How does a nanobody grip a surface that mixes exposed hydrophobic side chains with charges? The target, a DUF6984 family protein from Sphingobacterium daejeonense, offers F60, L78, W95 and F99 alongside acidic D82, E91 and D93 and basic R46 and R116. A binder has to cover the greasy parts without burying charges unpaired.

Target: MENRNLNIQEVLFVESLLKDTVEWKKYILQLRTAKIIDLNVKYCLRFLLQEYNYNDIETFGSNMLQKQVIDLDSVPVLISLDLDRNGNLYELDVWKSDFSDISINIFDTKVVVVNRH

Starting nanobody: QVQLVESGGGLVQAGGSLRLSCAASGATRYLKAMTWFRQAPGKEREFVAAVHVVDGLTTYLPSVKGRFTISRDNAKNTVYLQMSSLKPEDTAVYYCGGRARPRISTDENNLYWGQGTQVTVSS

This is the structural model for those sequences.
């Protein structure tokens, strides 16, 4: 798999999730220097942090936050931001709760991400 | 790999109740959600309910909301579907499903399915 840079919409989207976290300054710095390991899953971003070797496979530690967006058919799309075992940014995971295809562009700046209730 | 095993199906009178169980085993620490789907004869598989592992929150098919309750026993990696006020149109094979976080392996899907348990609601 080839690593790539995040594009501006991806950076802005993840930063919008981070703004309300306790350690947001740490995570924003990590995000802005990270690359993406391509998992071939739409909207999912696996972060490779600047100081890491690309072989930090299966280092998932914990979930930091979970939000949602309501798709056009009124079904929630779930958005998880996870940390590795060291408490560093690991993965953005996006999936629709009924497993159907996501219709909206999640990274569009007009998309409103809400807390889950 | 995750394995899912359903139980608790059966025949019940309309207006009655039934509780389905689904036990997950294997690489369960990667699960993000556990779900129930159903499939009636001649119809496509239909989402029924999901419980999300991290926050415990739930999503329901509108026609079952208020009648069905999904819950999860975190300690046992088991999900339940409590069905009440059952109607003949709830008759279907009920499948437990699981959604795992993405993995680098290209030969695994993020979705896992059980073998199903029959629910029959008589009028």
């Amino acid at each position: 798999m080839e690593n790539r840079n995040l594009n501006i919409q991806e950076v802005l989207f993840v930063e919008s999730l981070l703004k309300d976290t306790v350690e947001w300054k740490k995570y924003i710095l990590q995000l802005r220097t990270a690359k993406i390991i391509d998992l071939n899953v739409k909207y999912c971003l696996r972060f490779l942090l600047q100081e890491y070797n690309y072989n930090d496979i299966e280092t998932f530690g914990s979930n930091m936050l979970q939000k949602q967006v309501i798709d056009l058919d009124s079904v929630p799309v779930l958005i998880s931001l996870d940390l590795d075992r060291n408490g560093n940014l690991y993965e953005l995971d996006v999936w629709k709760s009924d497993f159907s295809d996501i219709s909206i562009n999640i990274f569009d700046t007009k998309v409103v991400v809400v807390n889950r209730h | 790999q995750v394995q899912l095993v359903e139980s608790g199906g059966g025949l019940v009178q309309a207006g009655g109740s039934l509780r389905l169980s689904c036990a997950a085993s294997g690489a369960t620490r990667y699960l993000k959600a556990m779900t129930w789907f159903r499939q009636a004869p001649g119809k496509e598989r239909e989402f029924v309910a999901a419980v999300h592992v991290v926050d415990g929150l739930t999503t329901y098919l509108p026609s079952v909301k208020g009648r069905f309750t999904i819950s999860r026993d975190n300690a046992k990696n088991t999900v339940y579907l409590q069905m009440s006020s059952l109607k003949p149109e709830d008759t279907a094979v009920y499948y437990c499903g699981g959604r795992a976080r993405p993995r680098i392996s290209t030969d695994e899907n993020n979705l896992y399915w059980g073998q199903g348990t029959q629910v029959t609601v008589s009028s």

Residues are numbered sequentially along each chain, not by an antibody scheme. Every structure and outcome here comes from computer prediction, with nothing measured in the lab. Each round mutates the parent, the best design so far, and is compared with it.

Q: What does K32H/V54A/D55N/R101P do to the starting nanobody?

A: Predicted affinity falls. In the binder, H32 only hydrogen-bonds to and packs against target D93, where lysine formed salt bridges with D82 and D93. P101 gives up arginine's bridges to target E58 and E91, N55 loses the bridge to R116, and A54 leaves N63. Lost charge pairing is a plausible cause, but no single mutation can be blamed.

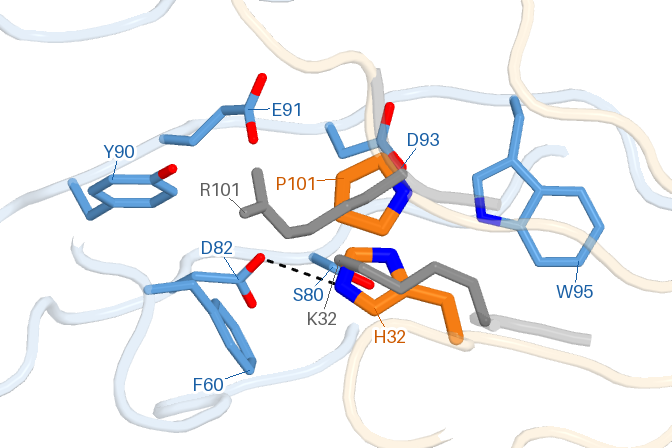
R101P and K32H near target D82, E91, D93 and W95, with old side chains gray, new ones orange and target residues blue. These views use one predicted model apiece and draw its polar contacts as dashes; the text counts only contacts that most of the models share.

Q: What about R99T in CDR3?

A: It is predicted to bind much more weakly. Binder R99 pairs with target D93 and lies against W95 and F99, while threonine keeps only the F99 contact. Arginine's reach and charge both seem useful here.

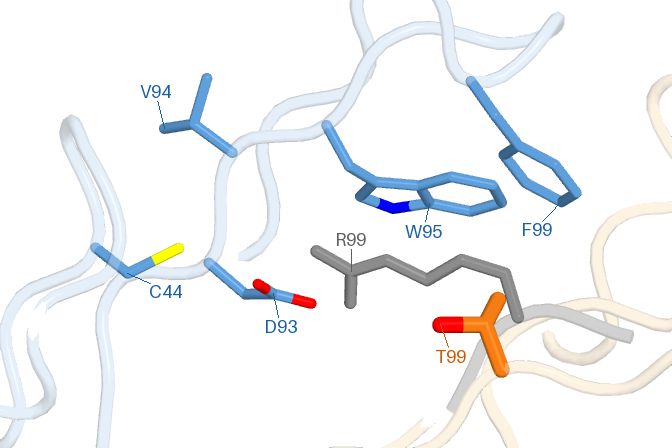
R99T with target D93, W95 and F99.

Q: How does A33R in CDR1 fare?

A: Predicted binding is greatly reduced. The binder's alanine just grazes target W95, and the arginine variant has no reliable pose. Crowding is possible, but there are no contacts to confirm it.

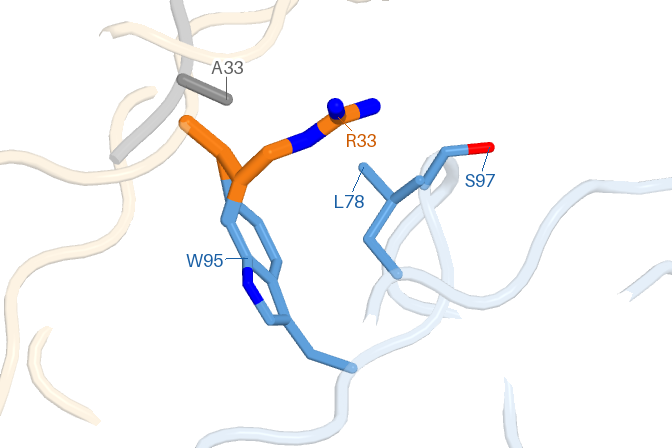
A33R with target L78, W95 and S97.

Q: What follows from P102H in CDR3?

A: It is expected to enhance affinity, and this design becomes the parent. Histidine keeps the backbone hydrogen bond to target R46 and packs on V41 in place of C44 and D93. Elsewhere, binder H52 gains hydrogen bonds to target W95 and the S97 backbone, though binder R101 loses its bridge to E91. The benefit may lie partly in how the whole interface settles.

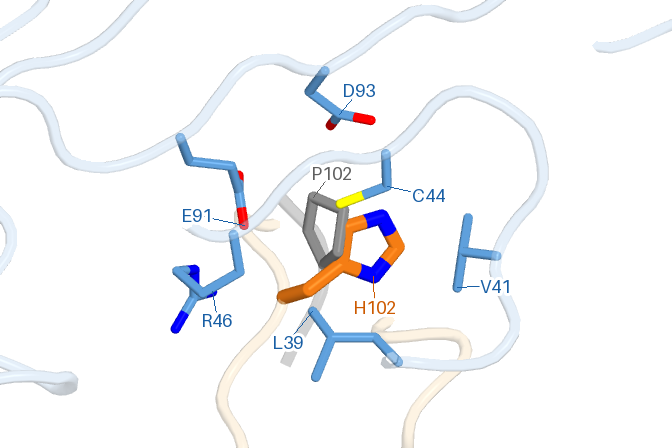
P102H with target V41, C44, R46 and D93.

Q: What does L57Y/R101Y/H102L/I104L do?

A: Predicted affinity drops sharply. Binder Y57 loses leucine's packing on target P76 and L78, and Y101 keeps F60 but cannot replace arginine's salt bridge, now with D82. Binder L102 adds contact with target L39, while L104 trades L39 for Y54. The new hydrophobic contacts apparently fail to offset the losses.

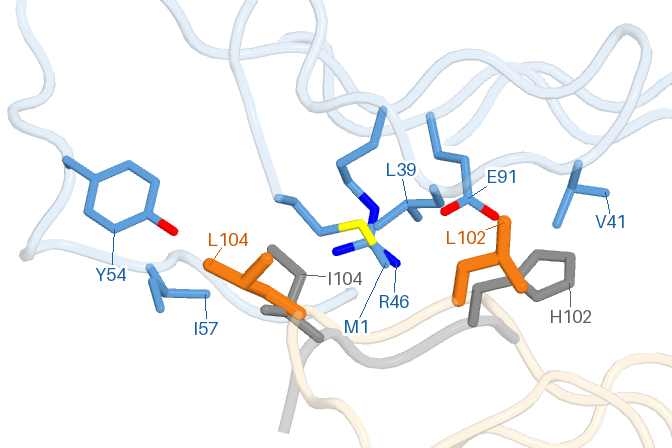
H102L and I104L with target L39, V41, R46 and Y54.

Q: And K32R by itself, in CDR1?

A: The variant is predicted to bind far more weakly. Arginine keeps lysine's contacts with target D93 and W95, adding a salt bridge to D82 and a hydrogen bond to S80. However, binder H52 loses its hydrogen bonds to target W95 and S97, so the local gain may come at a neighbour's expense.

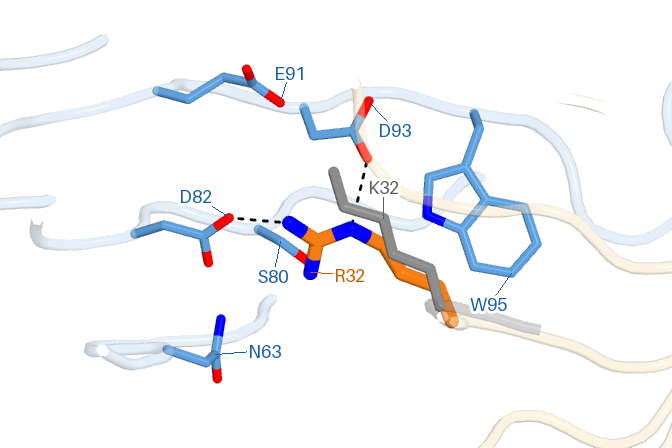
K32R with target S80, D82, D93 and W95.

Q: What is the effect of I104L in CDR3?

A: It is expected to reduce affinity. Binder I104 touches target I37 and L39, whereas leucine keeps only I37, and binder Y30 also leaves target F60. Moving the side chain's branch point seems to loosen the fit in this parent.

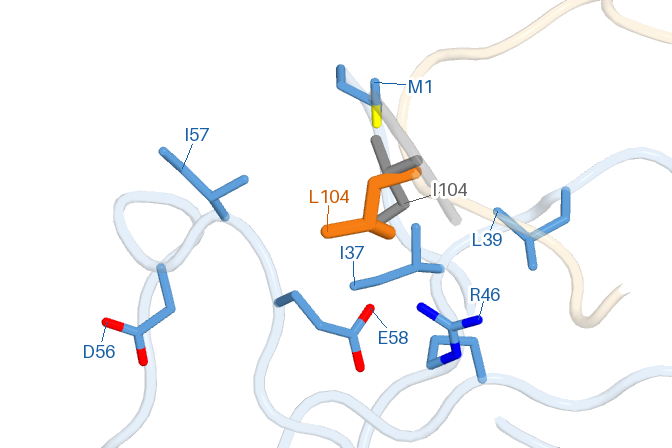
I104L with target I37 and L39.

Q: How does K32R/H102A/R103G/I104L compare?

A: Predicted binding is reduced. Binder R32 again reaches target S80 and D82, and H52 again loses its hydrogen bonds to W95 and S97. Binder A102 loses the V41 packing and R46 backbone bond, and L104 only brushes the target. Position 103 has no lasting contact before or after. A looser CDR3 may contribute, though the effects cannot be separated.

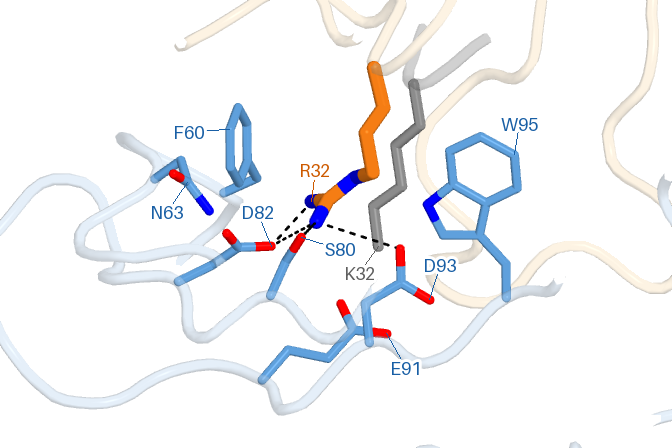
K32R with target S80, D82, E91 and D93.

Q: What happens with K32V/H52S/R101F/R103N?

A: Predicted affinity falls steeply, and no dependable pose emerges. The mutations remove the binder side chains that pair with target D93 and D82, along with the histidine covering L78, W95, S97 and F99. Which loss matters most is unknown.

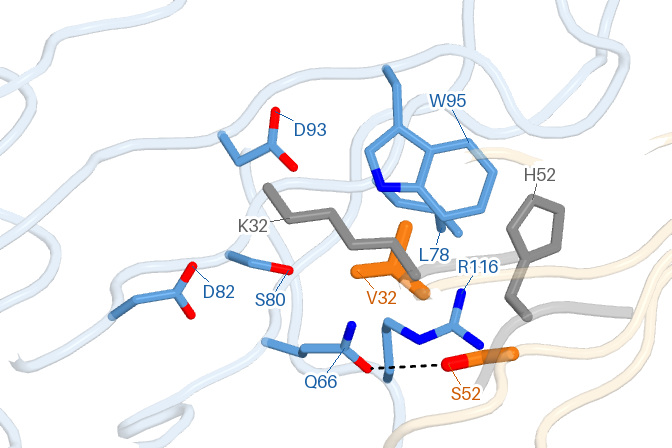
H52S and K32V with target L78, D82, D93 and W95.

Q: What does H52V in CDR2 change?

A: Predicted binding is essentially unchanged, and the parent stays. Valine still packs on target L78 and W95 but gives up histidine's hydrogen bonds and its contacts with S97 and F99. Compact hydrophobic packing appears sufficient, so those bonds alone may not explain the K32R result.

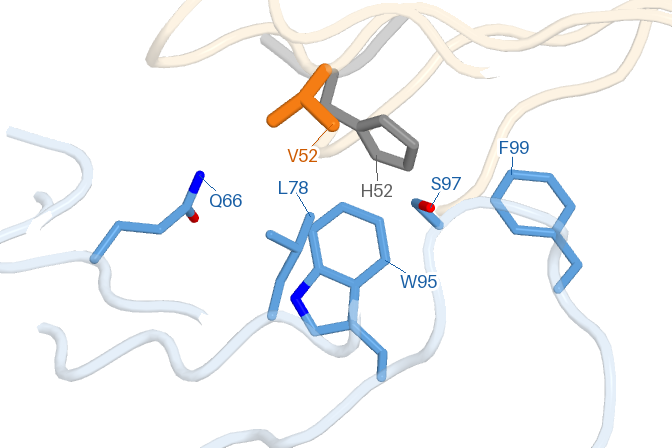
H52V with target L78, W95, S97 and F99.

Q: What comes of K32R/H52V/R101P/I104L?

A: The combination is predicted to bind more tightly and becomes the parent. Binder R32 bridges target D82 and D93, while P101 gives up the D82 bridge and keeps F60. Binder V52 packs on target L78 and W95, L104 moves to M1, and H102 gains a hydrogen bond to E91.

Singly, K32R and I104L lower predicted affinity and H52V is neutral, so context matters. Perhaps R32 works best once R101 no longer competes for target D82, but no variant isolates that pairing.

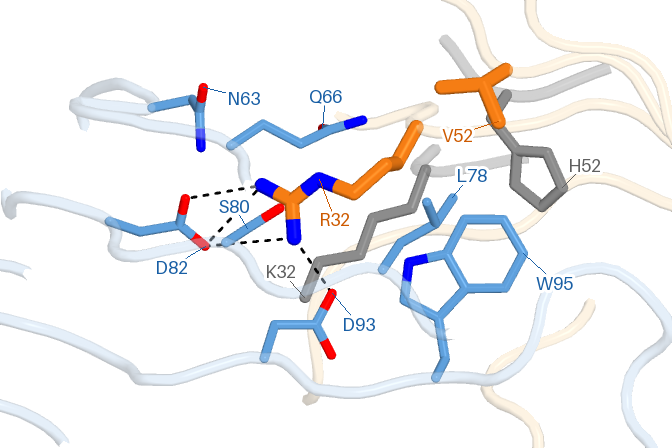
K32R and H52V with target L78, D82, D93 and W95.

Q: How does P101E in CDR3 fare?

A: It is expected to reduce affinity greatly. Proline rests on target F60, whereas the glutamate variant cannot be placed with confidence. An added negative charge near target D82, E91 and D93 would plausibly be repelled.

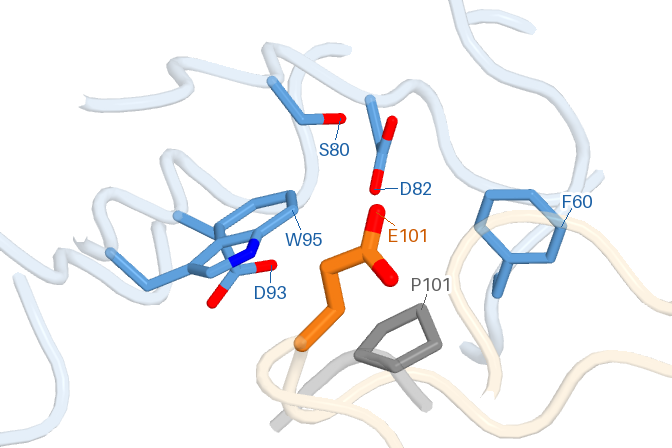
P101E with target F60, D82 and D93.

Q: What about V52Y in CDR2?

A: Predicted binding is much weaker. Tyrosine keeps target L78 but exchanges W95 for R116. The pose shifts, and binder L57 loses target L78. A site that accepts histidine or valine may lack room for the longer tyrosine.

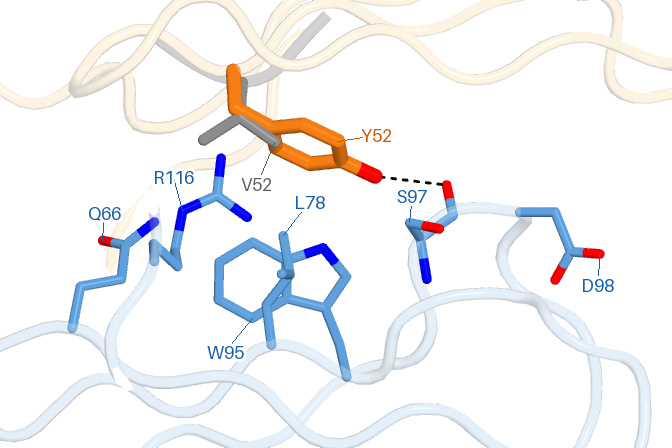
V52Y with target L78, W95 and R116.

Q: What does L111R in CDR3 do?

A: Predicted affinity holds about level, and the mutation is not kept. Leucine packs on target F99, while arginine makes no persistent contact. That packing seems dispensable, perhaps because other binder residues also cover F99.

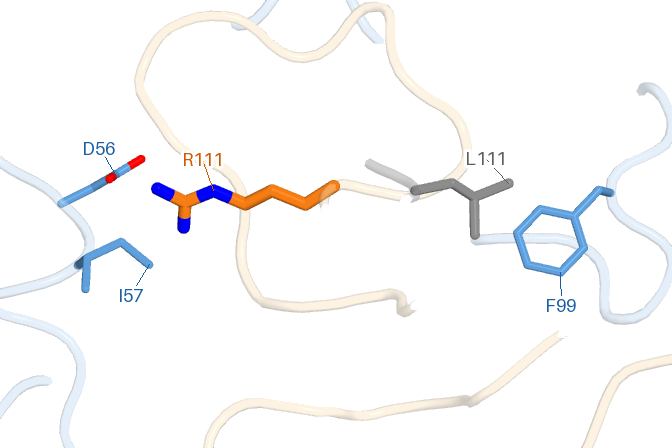
L111R with target D56, I57 and F99.

Q: And L57Y by itself, in CDR2?

A: It is predicted to bind far more weakly. Tyrosine keeps leucine's contacts with target P76 and R116 but loses L78, and binder H102 loses its hydrogen bond to target E91. Both designs carrying Y57 lose the L78 contact, suggesting that leucine fits this patch better.

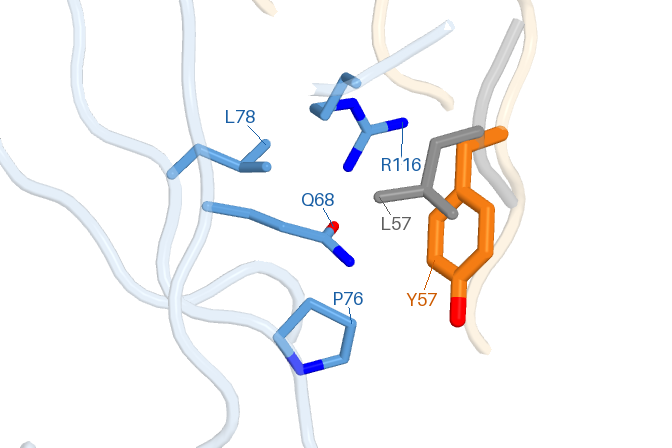
L57Y with target P76, L78 and R116.

Q: What follows from Y30I in CDR1?

A: Predicted affinity rises, and the mutation is kept. Tyrosine packs on target F60, while isoleucine reaches both F60 and I57. Binder R32 also gains a salt bridge to target E91 and packing on D93 and W95, though binder V52 loses W95 and L57 loses R116. The smaller, branched side chain may let CDR1 sit more snugly.

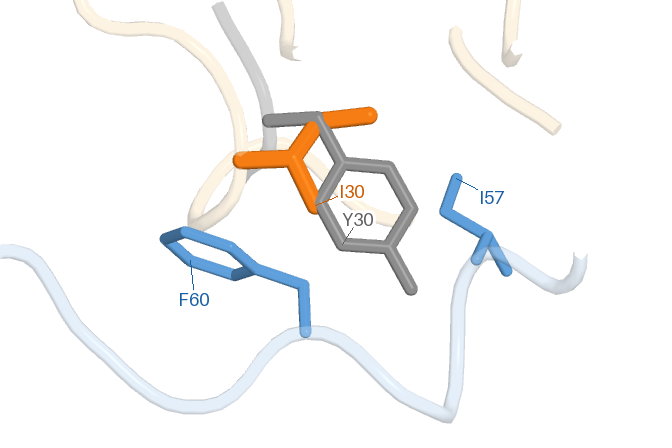
Y30I with target I57 and F60.

The best design overall carries Y30I/K32R/H52V/R101P/P102H/I104L. It has a confidently modelled interface and is predicted to bind much more tightly than the starting nanobody.

Final nanobody: QVQLVESGGGLVQAGGSLRLSCAASGATRILRAMTWFRQAPGKEREFVAAVVVVDGLTTYLPSVKGRFTISRDNAKNTVYLQMSSLKPEDTAVYYCGGRAPHRLSTDENNLYWGQGTQVTVSS

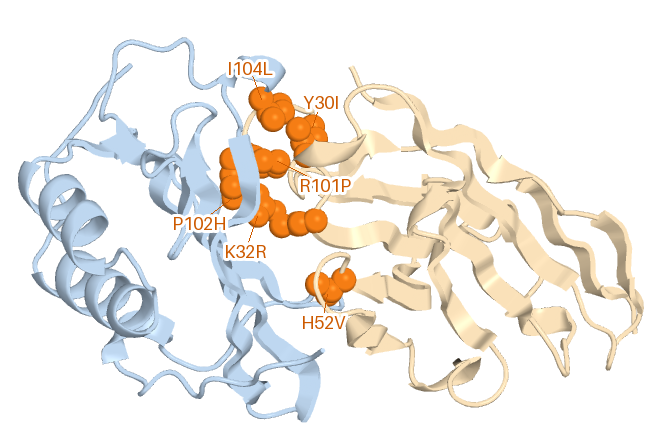
The whole final complex, with the target pale blue, the binder pale orange and side chains that differ from the start as orange spheres.

Q: What does this target want from a binder?

A: The predictions favor positive charge facing target D82, E91 and D93, supplied by binder R99 and R32, although arginine at 32 succeeds only in combination. Around these they favor compact hydrophobic side chains: binder I30 and P101 on target F60, V52 and L57 on L78, and a small A33 against W95. Histidine at binder 102 combines packing on target V41 with hydrogen bonding along the acidic patch. Binder T35, F37 and F47 cover target F99, while position 111 appears tolerant.

The predictions argue against threonine at binder 99, arginine at 33, glutamate at 101 and tyrosine at 52 or 57. They also favor judging mutations together, since an extra salt bridge alone does not guarantee higher predicted affinity.